# Nanobody variants against a secreted Gammaproteobacteria protein

The target was a secreted protein from Gammaproteobacteria, possibly a single domain of it.

Target sequence: MTAGGIPFTGNGARLSPGRALLCGLALLLCGGEALARQLPSDMLVGFVASAQYPVITLKKPKQSLLRSVLTLGLGKKTVSYSVAPSVRIRTAQNLFIVYGRMPQLKGSFVGLKSDNNGQVKQIWELTEKEALDYVRRPDARFPQ

Starting nanobody, numbered sequentially: EVQLVESGGGLVQAGGSLRLSCVASGIIDEDHALAWYRQPPGNERDWVATIWPGKLMYADSVKGRFTVSRDNAKNTLYLQMNSLEPEDTATYYCWDAENDIWGQGTLVTVSS

Structure prediction before any mutation:
Amino acid sequence: MTAGGIPFTGNGARLSPGRALLCGLALLLCGGEALARQLPSDMLVGFVASAQYPVITLKKPKQSLLRSVLTLGLGKKTVSYSVAPSVRIRTAQNLFIVYGRMPQLKGSFVGLKSDNNGQVKQIWELTEKEALDYVRRPDARFPQ
Amino acid sequence: EVQLVESGGGLVQAGGSLRLSCVASGIIDEDHALAWYRQPPGNERDWVATIWPGKLMYADSVKGRFTVSRDNAKNTLYLQMNSLEPEDTATYYCWDAENDIWGQGTLVTVSS
Repeated sequence: MTAGGIPFTGNGARLSPGRALLCGLALLLCGGEALARQLPSDMLVGFVASAQYPVITLKKPKQSLLRSVLTLGLGKKTVSYSVAPSVRIRTAQNLFIVYGRMPQLKGSFVGLKSDNNGQVKQIWELTEKEALDYVRRPDARFPQ
Repeated sequence: EVQLVESGGGLVQAGGSLRLSCVASGIIDEDHALAWYRQPPGNERDWVATIWPGKLMYADSVKGRFTVSRDNAKNTLYLQMNSLEPEDTATYYCWDAENDIWGQGTLVTVSS
């Protein structure tokens, strides 16, 4: 009762459900899929309304709907943050860019980490999946 | 919609002074971050100065010579430029960070 496909190797050599899924998904996943990156704890997460060094401006989410990625971009008001000249900026593809390229962050979700002086020292451009997952973390912070 | 209009640019000799104005047609409140940028001929736009609620920041190249201020009653952002140098020659733009809106620019030329 085997179709002779990848999932089930053809004759009594059945892969375990995990190994069959891994082999089927592994043709997709092992074909170059990178491990998910670790994101810092306690990031301030928001939707970028504008970004021009040394300013990054995030939308304020609606108060009653915090911890939903849908609210990050729905606020009408914004909060602006100053960015340190030593800022490290990681794209959604986990590449570093220089602060002169900050305008490309407009319309993305980001996570921010600040130094003790309140200047942003790290900017993480988030994928949609990362933003969805992060906003539900108890350590996520939001523009206020 | 907010629109920004700069004025006050012109030709000045090194050591001279100019005051630039940026008039906003919409609401500017105390919470807006407003800024001046400049674009030297043939170069990228560079940051000059930013005014936040209770905070002023300046690029190192202009610190001590330029002063940013605003008059919220007039919806106007100012840049007072003193001790001008030929390297200050640029088109100066104001920017509203909340709305991501730029003015048209005003040209400042500093001759030696």

All structures and outcomes here were computed, not measured, and real binding may differ.

## CDR3 and CDR1

The first variant changed A to S at binder position 97, in CDR3, where alanine's backbone hydrogen-bonded to target S50. Computed against the starting design, the substitution was positive for binding. Serine kept that bond, rested against target T57 and hydrogen-bonded to target S80, so its small hydroxyl probably suited these polar neighbors. This became the working design.

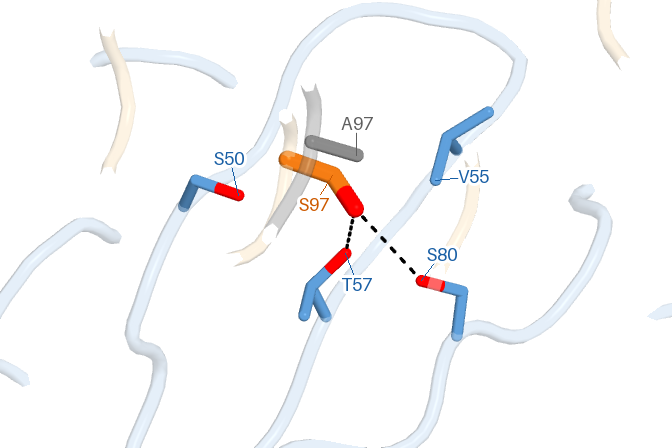
A to S at position 97, with the old side chain gray, the new one orange, and target S50, V55, T57 and S80 blue. Throughout, dashed lines are the polar contacts of just the one model drawn; the text goes by what most predictions agree on, which may be fewer bonds.

In CDR1, E to K at position 30 accompanied H to S at position 32. E30 had no lasting target contact, and H32 grazed target T78 and S80. The binder bearing both was predicted to stick better than the working design. Neither new residue held a contact, but binder D29 gained a salt bridge to target K77, suggesting an indirect effect. Both substitutions were carried forward.

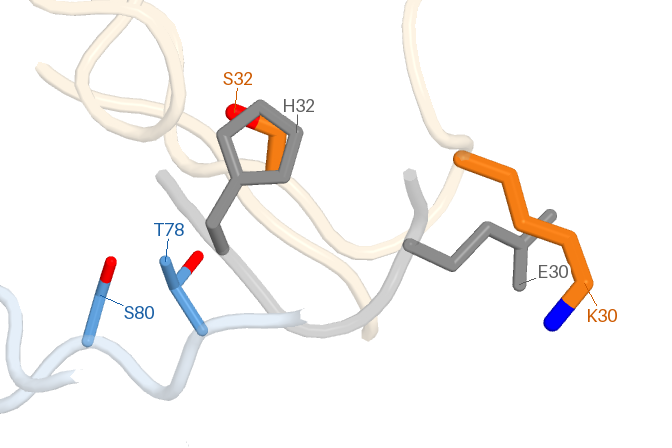
E to K at position 30 and H to S at position 32, with target T78 and S80.

Next came D to E at position 29 and D to M at position 100. D29 had paired with target K77, while D100 lay against target S50 and formed a salt bridge with K106. The substitutions were predicted to compromise affinity severely and were dropped. No reliable binding arrangement emerged. Losing the charge opposite target K106 may have contributed.

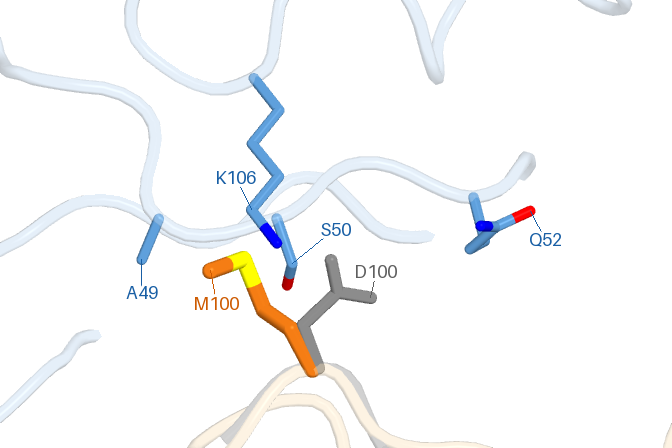
D to M at position 100, laid onto the earlier design's pose, with target A49, S50, Q52 and K106.

## CDR2 and CDR3

W to H at position 52 replaced a CDR2 ring that rested on target V55 and S82. The expected effect was binding neither clearly stronger nor weaker. Histidine only brushed target S80 and S82, and some packing elsewhere was lost. New bonds from binder D31 and S32 to target K60, S80 and T78 may have compensated. The working design kept W52.

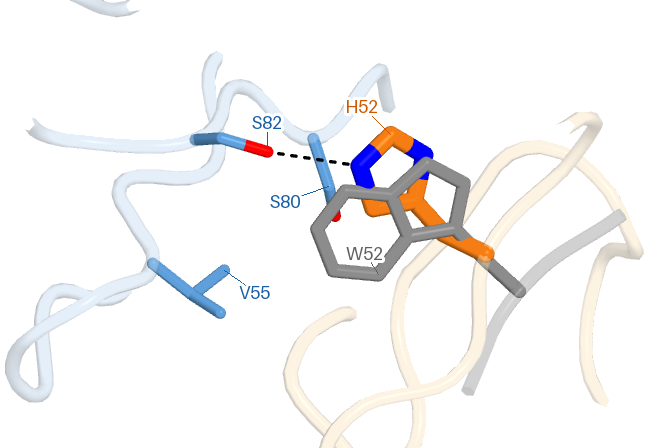
W to H at position 52, with target V55, S80 and S82.

W to M at position 95 was paired with S to T at position 97. W95 had covered target S50, Q52 and V55, and S97 had bonded to target S50 and S80. The predicted outcome was a large loss of affinity, and neither was kept. The binder could not be placed with confidence. Removing the broad ring or adding threonine's methyl group could have been responsible.

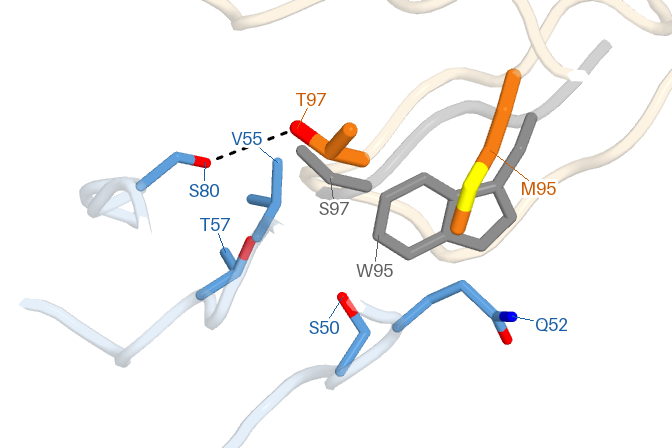
W to M at position 95 and S to T at position 97, with target S50, Q52, V55, T57 and S80.

S to K at position 97 then replaced that hydrogen-bonding serine alone. Against the target, the lysine form was modelled to perform far worse than the working design and was discarded. Its placement was uncertain, but a long, charged side chain probably did not fit where alanine and serine had.

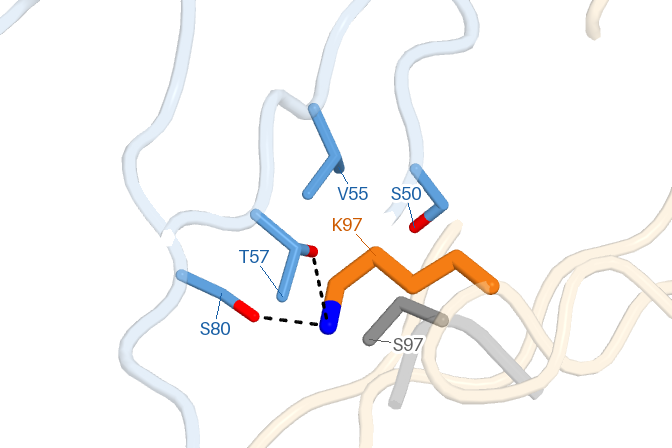
S to K at position 97, with target S50, V55, T57 and S80.

E to D at position 98 shortened a side chain that leaned on target T78 and hydrogen-bonded to it. Computed against the working design, this was negative for binding, so E98 stayed. Aspartate kept the bond without the packing. Binder D29 also lost target K77, and binder T50 lost target V55, so the shorter acid may have shifted the wider interface.

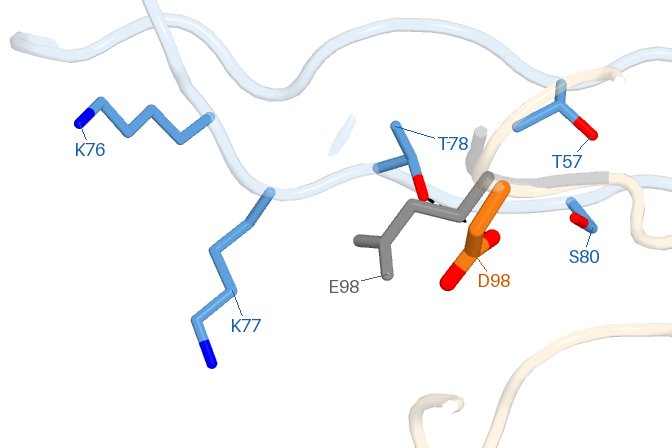
E to D at position 98, with target T57, K76, K77, T78 and S80.

Another variant combined S to R at position 97 with E to D at position 98, replacing residues bonded to target S50, S80 and T78. This binder was predicted to stick far less well than the working design and was set aside. No dependable complex emerged. Aspartate had been unfavorable alone, and bulky arginine plausibly added crowding.

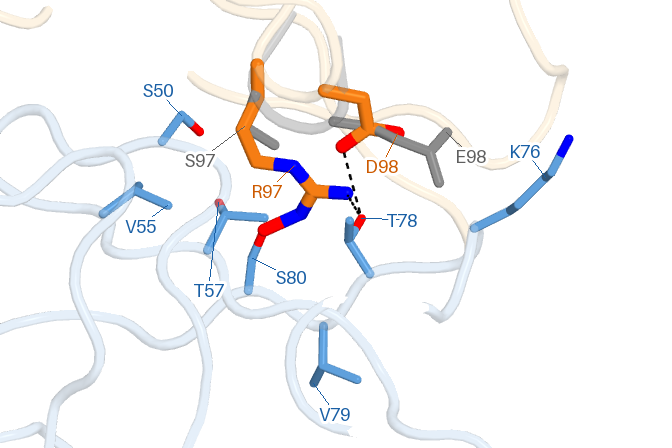
S to R at position 97 and E to D at position 98, with target residues including S50, T57, T78 and S80.

T to W at position 50 came with E to R at position 98. The old residues had touched target V55 and T78, respectively. The pair was predicted to compromise affinity heavily and was not retained. R98 still touched target T78 and bonded to the backbone of K76. Binder W50 took over target V55 and S82 from binder W52, and the salt bridge to target K77 disappeared. Competing rings, or a positive charge near the target's lysines, could explain the loss.

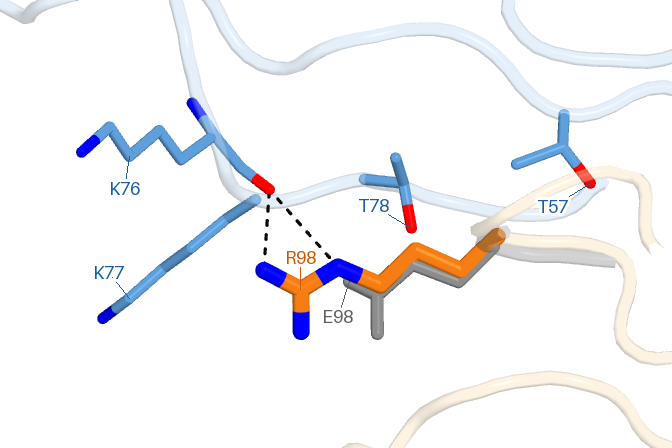
E to R at position 98, with target T57, K76, K77 and T78.

W to T at position 95 and S to A at position 97 removed the ring over target S50, Q52 and V55 and the hydroxyl bonded to target S80. The expected effect was much weaker binding, and the variant was dropped. It had no trustworthy placement. Since the starting design had accommodated alanine, losing W95 was the likelier cause, though it was never tested alone.

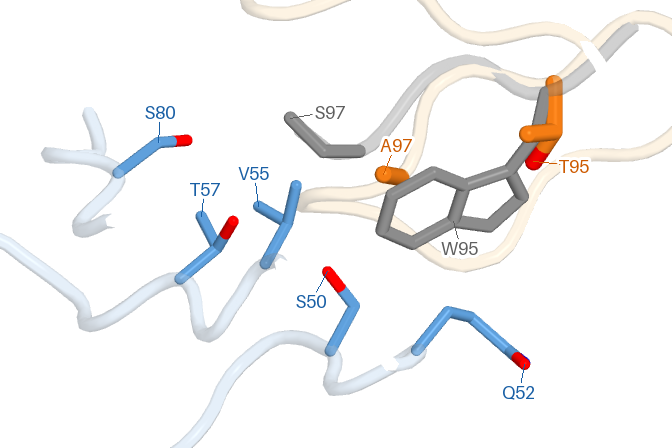
W to T at position 95 and S to A at position 97, laid onto the earlier design's pose, with target S50, Q52, V55, T57 and S80.

S to W at position 97 and D to F at position 100 put aromatic rings in place of the polar partners of target S80 and K106. The predicted outcome was a steep loss of affinity, leaving the working design unchanged. The binder's position was unresolved. Crowding at 97 and a missing salt bridge at 100 were both plausible causes.

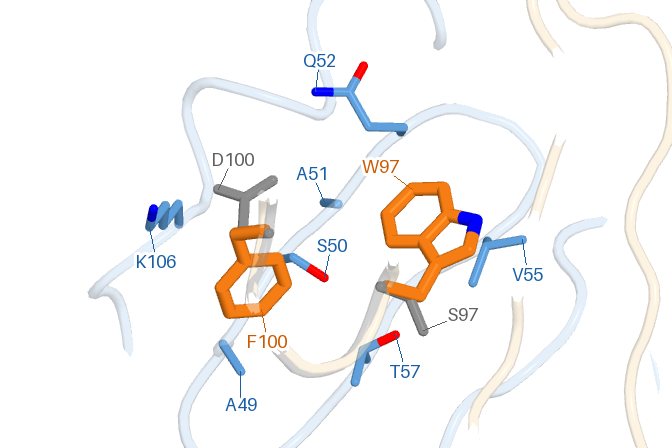
S to W at position 97 and D to F at position 100, laid onto the earlier design's pose, with target residues including S50, V55, T57 and K106.

S to A at position 97 and E to A at position 98 trimmed the side chains bonded to target S80 and T78. This form was modelled to perform about on a par with the working design and was not adopted. A97 kept its backbone bond to target S50, while A98 skimmed target A49, T57 and T78. Binder D29 moved from target K77 to T78, and binder D31 paired with target K60, perhaps offsetting the lost bonds.

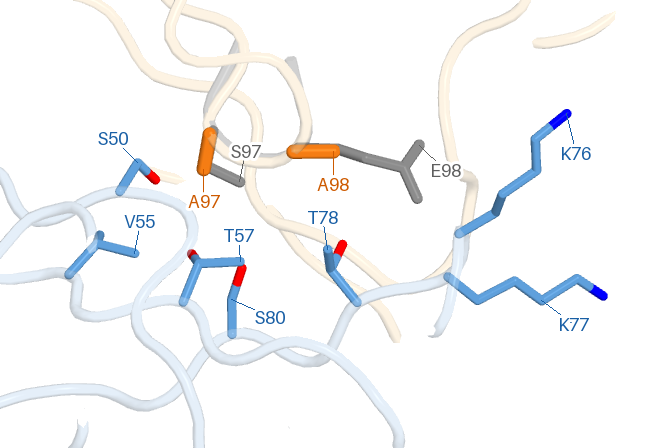
S to A at position 97 and E to A at position 98, with target residues including S50, T57, T78 and S80.

W to F at position 52 was combined with E to A at position 98. W52 had lain on target V55 and S82, and E98 on target T78. Computed against the working design, the pair was positive for binding and was carried forward. F52 spanned target V55, S80, Y81 and S82, while A98 made only glancing contact. Binder D29 again traded target K77 for T78, and binder D31 settled against target K60. The smaller, nonpolar ring may have fitted this strand surface better, although neither substitution was isolated.

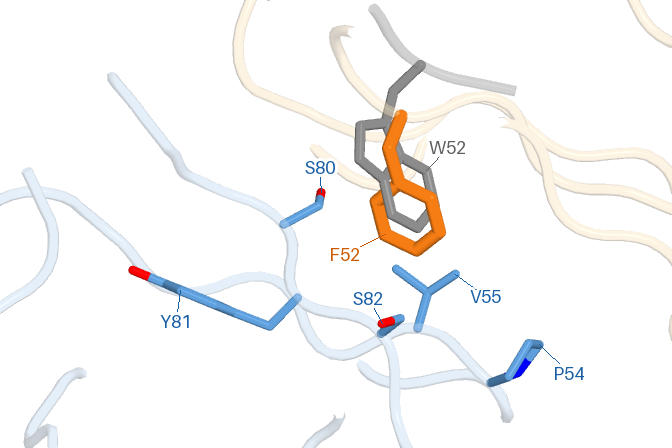
W to F at position 52, with target P54, V55, S80, Y81 and S82.

## The binder's loop aspartates

D to S at position 31 accompanied D to E at position 100. D31 had formed a salt bridge with target K60, touched V79 and bonded backbone to backbone with S80, while D100 engaged target S50 and K106. The binder bearing both was predicted to stick less well than the working design and was dropped. E100 preserved the old contacts, whereas S31 only bonded to the backbone of target T78, pointing tentatively to position 31.

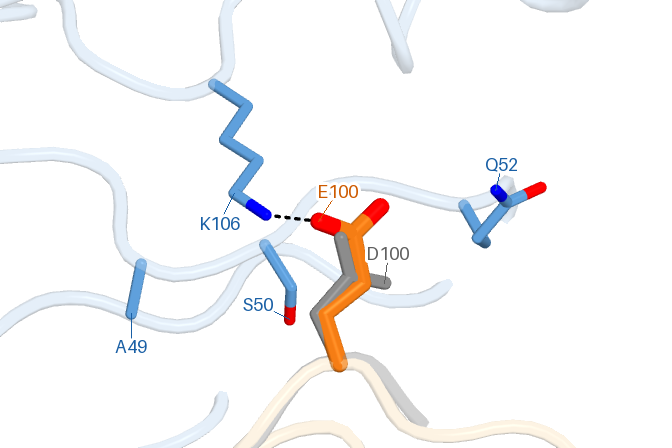
D to E at position 100, with target A49, S50, Q52 and K106.

D to S at position 29 and T to S at position 50 replaced residues that bonded to target T78 and touched target V55, respectively. The substitutions were predicted to leave affinity about unchanged and were not adopted. S29 grazed target T78, and binder S50 grazed target P54 and V55, suggesting that the original contacts contributed little.

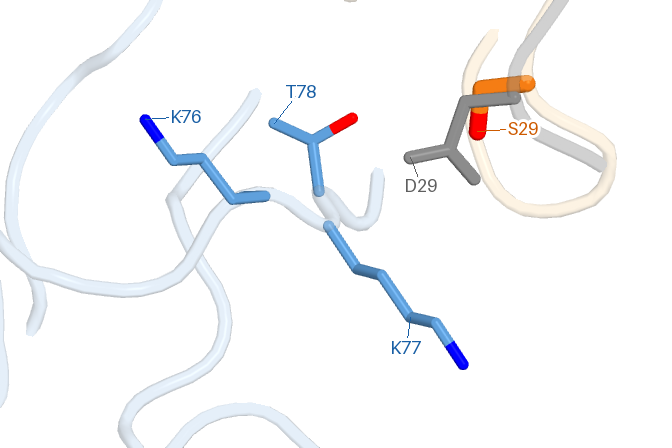
D to S at position 29, with target K76, K77 and T78.

## The whole interface

The best design carried K30, S32, F52, S97 and A98. It was predicted to bind far better than the starting nanobody, with a confidently modelled interface.

Final sequence: EVQLVESGGGLVQAGGSLRLSCVASGIIDKDSALAWYRQPPGNERDWVATIFPGKLMYADSVKGRFTVSRDNAKNTLYLQMNSLEPEDTATYYCWDSANDIWGQGTLVTVSS

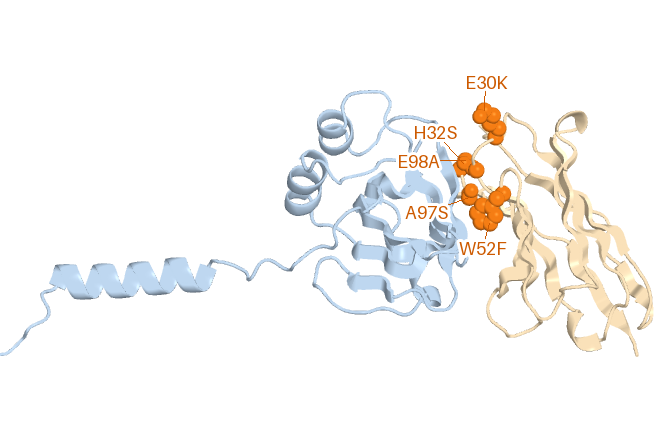
The final complex, with the target pale blue, the binder pale orange and the side chains that differ from the start as orange spheres.

The predictions favored aromatic side chains on the target's strands: binder W95 over target S50, Q52 and V55, and binder F52 over target V55 and S80 to S82. Framework residues Y37, W47 and W102, never varied, met target Q52 to P54. Binder position 97 favored a small residue, with serine able to bond to target T57 and S80. Acids at binder positions 31 and 100 appeared to suit target K60 and K106, while positions 29 and 50 tolerated serine and 98 tolerated alanine.

The predictions argued against long or bulky residues at binder position 97 and aspartate at 98. From paired substitutions only, they also disfavored replacing W95, removing the charge at 31 or 100, and combining W50 with R98.